User: What chemical problem does this site on the HdeA/HdeB family protein from Roseicyclus mahoneyensis pose for a nanobody?

The target sequence: MTRRMLLPCAAAALLPVQGLAQGADLEGMTWTEQKCAFYDRAFDDAVGKVDAKGLSAAFLAQNEAFVAGGCTEYLRICPTSAQEYRLVDILTLMTMNEGMASTFVPFGCPQ

The starting nanobody: QVQLVESGGGLVQSGDSLRLSCTASGRFSGILAAGWYRQAPGKRRELVADIHLRGVIVYADSVKGRFTISRDNTKDTVYLQMNSLKPEDTAVYYCNALLISDYDEYWGKGTQVTVSS

The two are predicted to dock like this:
Amino acid sequence: MTRRMLLPCAAAALLPVQGLAQGADLEGMTWTEQKCAFYDRAFDDAVGKVDAKGLSAAFLAQNEAFVAGGCTEYLRICPTSAQEYRLVDILTLMTMNEGMASTFVPFGCPQ
Amino acid sequence: QVQLVESGGGLVQSGDSLRLSCTASGRFSGILAAGWYRQAPGKRRELVADIHLRGVIVYADSVKGRFTISRDNTKDTVYLQMNSLKPEDTAVYYCNALLISDYDEYWGKGTQVTVSS
């Protein structure tokens, strides 16, 4: 005589999470993409407010890499001249005035 | 309109000290960065010291250890304490400020510092 064994309700599988990545494309630009576009424009504006001869090629290249990477990777870009520090000050204020966190900008110096 | 007014220049002997002051007045939200520049006869204007909102300071190598820049944001004033003055420090000293409201540079009219041997 057949006895029906109920299957155990063992939850088991970790489900794939791939559906969580879809929402950003539906809006054209994510908030991070909008911040990065603003940062890129603000950087160009700030360069116009300082003496460009005081900006090293390394400083400019690091900023370009930050923007090209989508402004999501915290690069520790350390200013080394008066004009680079003036640019950092301008840019930090421009971004904070648009509601960005003070930690959005990629500036920092090693100990 | 924004005005920067320097004071404290003069004639001194080698080894003496002077303190320059620069006061900003007019319509603005505050000073983002400020500095002192100098121009000797027949030379280009050169940076002496620059001070930034978060307290970062840059000095020219020729003045390190002798000059000290400071700021008092409550008075919109920037100071340059000049110790151990040398004849080669003789120049017109200009105040420069970068303002928060427009991110533009403003210059004072300058104050003469003359150091005799």

Reply: The mostly helical site mixes greasy and charged groups. The target's Y85, I90, L93 and M94 offer surface to bury, but a binder covering them must also accommodate its K49, R86 and D89. Every structure and outcome here is computed, with no measured affinity behind it. Numbering runs sequentially along each chain.

User: The binder's V56, in CDR2, rests on the target's Y85. What's the predicted verdict on V56K?

Reply: Unfavorable: much weaker binding, with no reliable pose. A flexible, charged side chain may replace valine poorly in this setting.

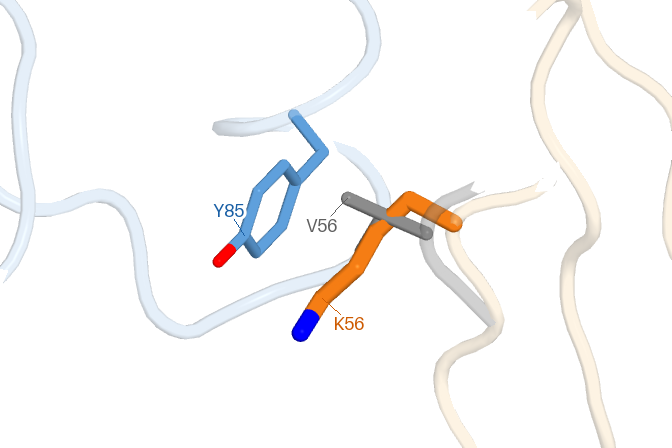
V56K beside the target's Y85, with the old side chain gray, the new one orange and target residues blue. Each close-up shows one of several predicted models, with close polar atoms joined by dashes; the discussion ignores those that don't recur across predictions.

User: The binder's D50, also in CDR2, touches the target's A82 and forms a salt bridge with its R86. Is binding predicted to be better with D50F/V56L?

Reply: No, far worse, and the model cannot place the binder confidently. Phenylalanine cannot pair with arginine's charge, though either substitution could be responsible.

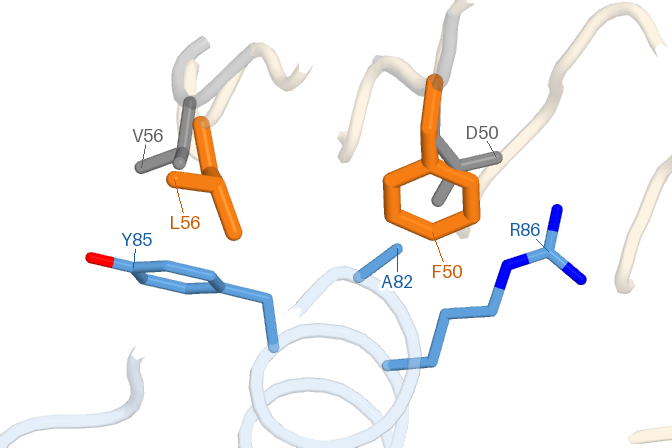
D50F/V56L laid onto the earlier pose, near the target's A82, Y85 and R86.

User: The binder's R54 in CDR2 grazes the target's V88 and T92, while E105 in CDR3 pairs with the target's R86. Should R54K/E105I outperform the running best?

Reply: No, it is predicted to underperform badly, without a dependable pose. Removing an acidic partner of R86 is a plausible cost, but R54K may contribute.

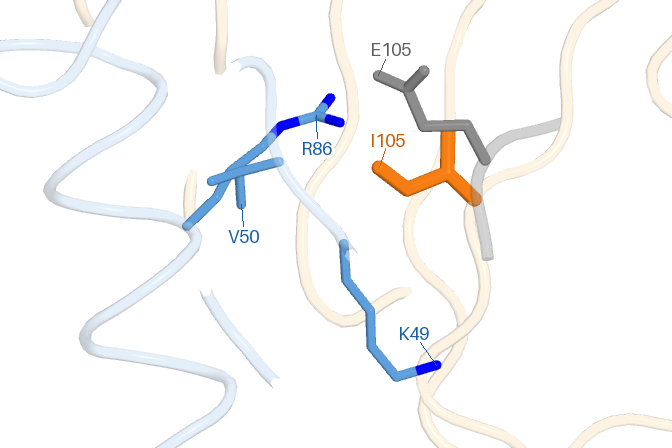
E105I with the target's K49, V50 and R86.

User: The binder's H52, in CDR2, lies against the target's A82, Y85 and R86 and hydrogen-bonds to its D89. Does H52F reduce predicted affinity?

Reply: Yes, sharply, and no clear pose emerges. Phenylalanine keeps a ring but cannot make that hydrogen bond, which may matter in this design.

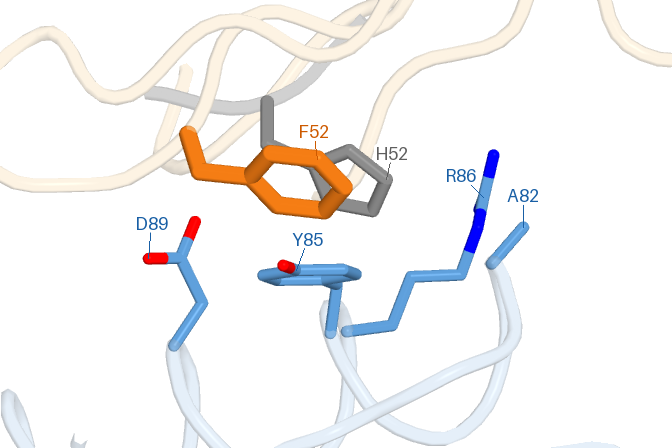
H52F among the target's A82, Y85, R86 and D89.

User: The binder's L32, in CDR1, contacts the target's D89, I90 and L93. Is L32G harmful or helpful to the modelled complex?

Reply: Helpful, and it becomes the running best. G32 makes no lasting contact, and the pose shifts. The binder's A33 and H52 now press on the target's D89, and its L53 on T92. A33 leaves R86, and D50 loses both A82 and its salt bridge. Removing leucine's bulk probably lets the loops settle differently.

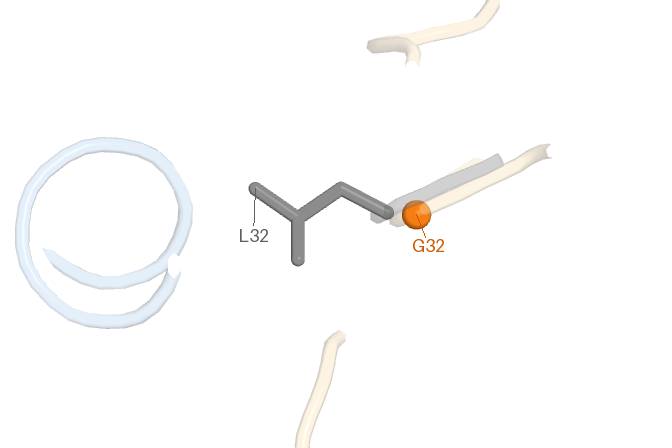
L32G, with the old binder laid onto the new pose and no target residue close enough to draw.

User: With G32 in place, the binder's H52 touches the target's Y85 and D89, still hydrogen-bonding to the latter. Is H52F expected to make this binder stickier?

Reply: No, far less sticky, with no trustworthy pose predicted. L32G evidently does not suffice to make histidine replaceable.

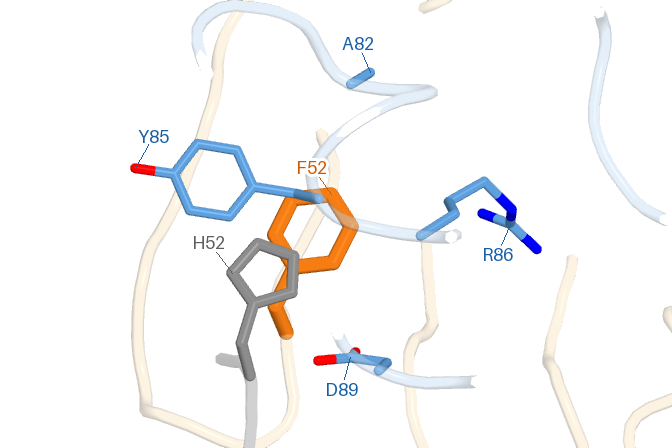
H52F in the G32 design, with the target's A82, Y85, R86 and D89.

User: The binder's H52 and V56 both lean on the target's Y85. What's the computed verdict on H52F/V56K?

Reply: Unfavorable: much weaker binding and an unresolved pose. Lysine does not compensate for H52F, which already does poorly alone here.

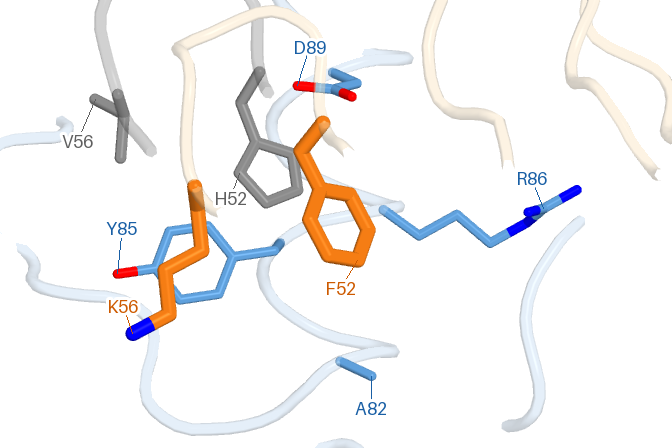
H52F/V56K with the target's A82, Y85, R86 and D89.

User: The binder's V58 touches the target's Y85, and I100 in CDR3 makes a backbone hydrogen bond to the target's N97. Does V58A/I100Y bind better in the prediction?

Reply: No, far worse, and its placement is uncertain. Tyrosine may crowd the helix, or alanine may leave a gap beside Y85; the pair cannot separate these.

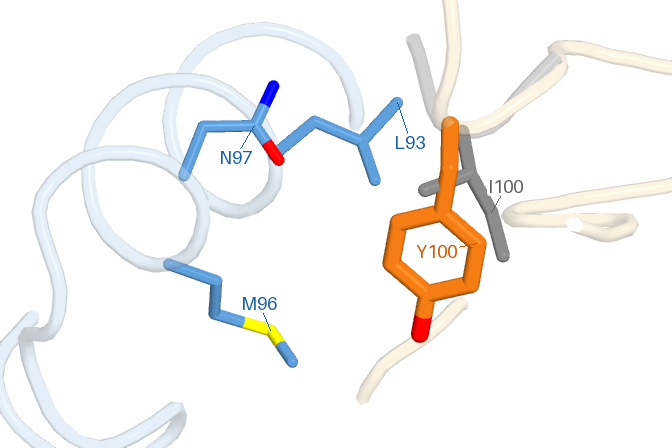
I100Y near the target's L93, M96 and N97.

User: The binder's A33, in CDR1, sits against the target's D89. Is A33P predicted to outperform the running best?

Reply: No, it falls far short, with no convincing pose. Proline restricts the backbone and removes its amide hydrogen, which the loop may not tolerate in this design.

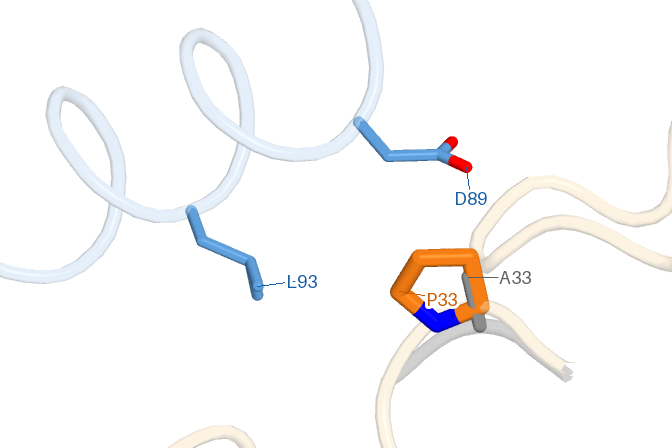
A33P laid onto the earlier pose, near the target's D89 and L93.

User: In the binder's CDR3, L98 contacts the target's D89, I90 and L93, while L99 just brushes L93. Does L98Q/L99V lower the expected affinity?

Reply: Yes, greatly, and the model settles on no pose. Polar glutamine probably suits the greasy patch less than leucine, though L99V is not ruled out.

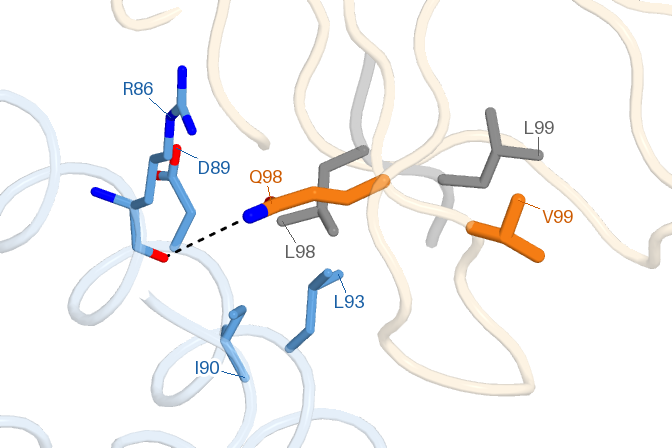
L98Q/L99V with the target's R86, D89, I90 and L93.

User: The binder's H52 still hydrogen-bonds to the target's D89, and I100's backbone to N97. Is H52F/I100A predicted to be harmful or helpful?

Reply: Helpful, so both substitutions join G32 in the running best. F52 lies against the target's A82, Y85 and R86, and A100 against L93. The binder's S29 gains a hydrogen bond to N97, A33 trades packing on D89 for a backbone hydrogen bond, and R54 reaches V88. R54's bond to the target's F107 backbone and V58's contact with Y85 disappear.

Since H52F alone does poorly on this same background, I100A changes its outcome, perhaps by giving the binder room to seat the ring. I100A is untested alone.

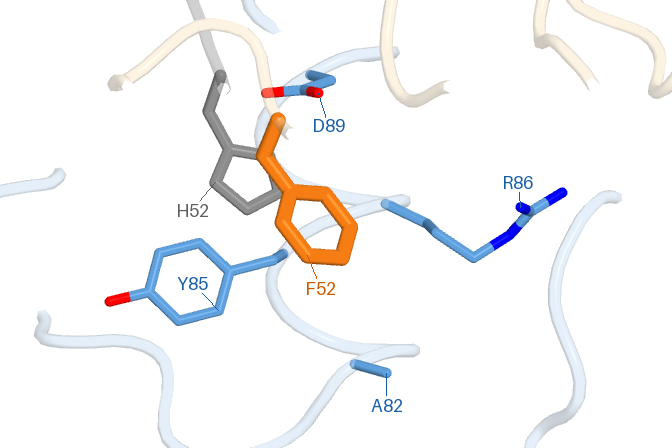
H52F, from the H52F/I100A variant, with the target's A82, Y85, R86 and D89.

User: The binder's L53, in CDR2, touches the target's D89 and L93, with a backbone hydrogen bond to D89. Its Y103, in CDR3, covers I90, L93 and M94 and hydrogen-bonds to N97. Does L53Y/Y103L make the modelled binder stickier?

Reply: No, far less sticky, with no credible pose. Leucine lacks Y103's broad ring and hydroxyl, and tyrosine may be too large at 53. Either could explain it.

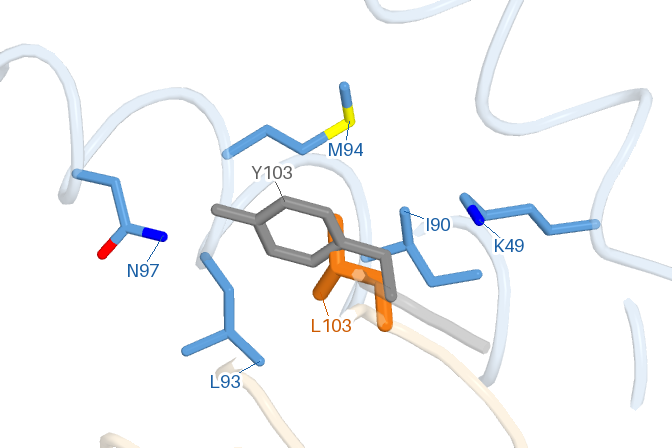
Y103L with the target's K49, I90, L93, M94 and N97.

User: The binder's S29, in CDR1, hydrogen-bonds to the target's N97, and V56 remains on Y85. What's the predicted verdict on S29D/V56D?

Reply: Unfavorable: much weaker binding. D29 makes no persistent contact, D56 still touches Y85, and the binder's F52 gains contact with D89. These contacts explain little. Two added negative charges may be costly near an acidic residue like the target's D89.

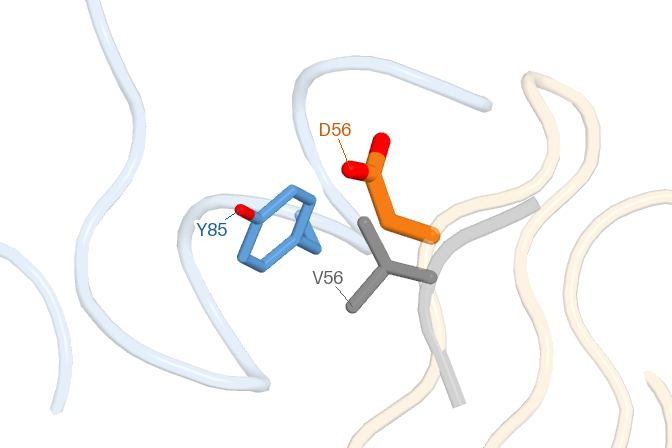
V56D beside the target's Y85.

User: The binder's A33 now touches the target's R86, with a backbone hydrogen bond to D89, while V56 meets Y85. Is binding expected to be better with A33P/V56K?

Reply: Yes, better, and this becomes the running best. P33 fits against R86 and D89, and K56 stays on Y85. The binder's F52 gains D89 and A100 makes a backbone hydrogen bond to N97, while S29's bond to N97 and D102's backbone bond to the target's K49 are lost.

Proline may brace the loop, and lysine's long chain can lie along an aromatic ring. Each does poorly alone in earlier designs, so the gain could reflect their pairing, the F52/A100 background, or both.

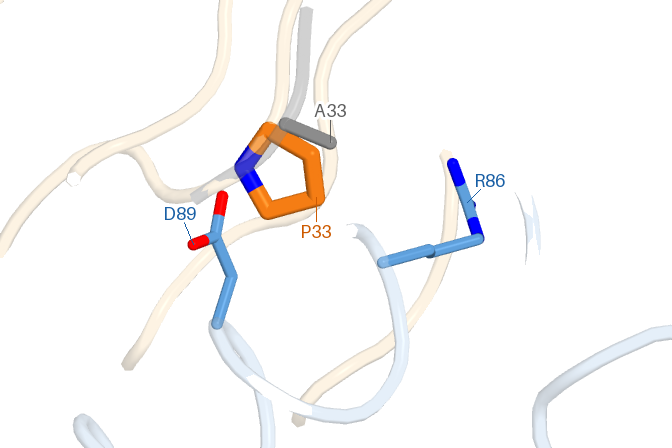
A33P with the target's R86 and D89.

User: The binder's F52 spans the target's A82, Y85, R86 and D89, and D102 in CDR3 only skims the target's K49. Should F52L/D102R outperform the running best?

Reply: No, it is predicted to underperform by a wide margin, with no firm pose. Leucine offers less flat surface, and arginine may repel K49. Neither effect is isolated.

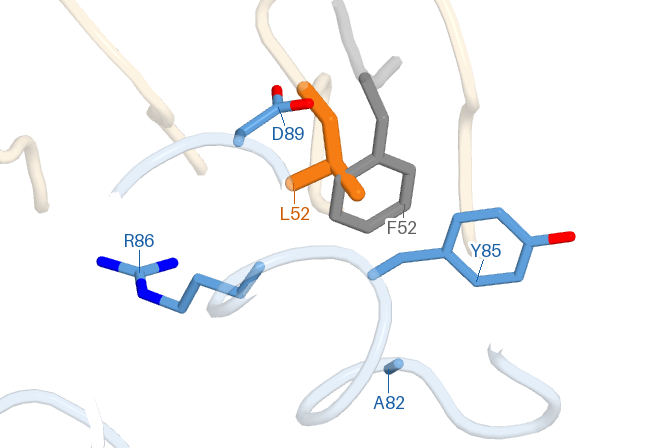
F52L with the target's A82, Y85, R86 and D89.

User: The binder's L98 rests on the target's I90. Its Y103 contacts K49, I90, L93 and M94 and hydrogen-bonds to N97. Does L98Q/Y103W reduce computed affinity?

Reply: Yes, it does. Q98 hydrogen-bonds to the target's R86 and K49 backbone, and W103 keeps tyrosine's packing partners but not the bond to N97. The binder's N96 gains a bond to R86, and D102 a backbone bond to K49. However, F52 leaves A82, and A100 loses both L93 and N97. The new polar contacts apparently fail to repay the lost packing and bonds to N97.

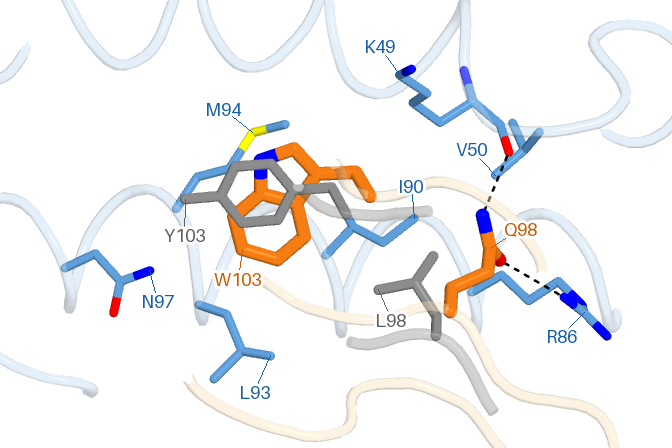
L98Q/Y103W with the target's K49, V50, R86, I90, L93, M94 and N97.

User: Which design is best overall?

Reply: The one carrying L32G/A33P/H52F/V56K/I100A. It is predicted to bind far better than the start, with moderate confidence in its interface.

Its sequence: QVQLVESGGGLVQSGDSLRLSCTASGRFSGIGPAGWYRQAPGKRRELVADIFLRGKIVYADSVKGRFTISRDNTKDTVYLQMNSLKPEDTAVYYCNALLASDYDEYWGKGTQVTVSS

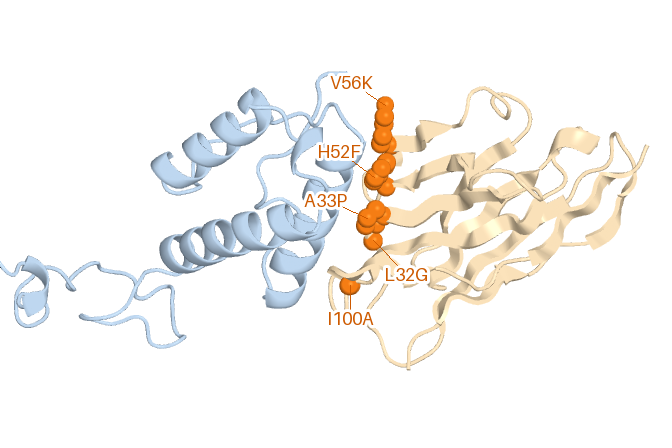
The final complex, with the target pale blue, the binder pale orange and side chains that differ from the start as orange spheres.

User: What does this target want from a binder?

Reply: The predictions favor close packing along its helix, supported by a few polar contacts. The binder's aromatic F52 and compact P33 cover the target's R86 and D89, with F52 and K56 on Y85. L53 adds greasy contact with L93 and a backbone bond to D89, and R54 lies on V88 and F107. In CDR3, hydrophobic L98 meets the target's I90, Y103 covers the I90, L93 and M94 patch while bonding to N97, and acidic D104 pairs with K49.

They also favor small side chains at binder positions 32 and 100. Variants with glutamine at 98, a replacement for Y103, acids at 29 and 56, or leucine at 52 with arginine at 102 all fare worse, although each involves paired substitutions. F52, P33 and K56 are favored only in combination, so transferring any one alone is best avoided.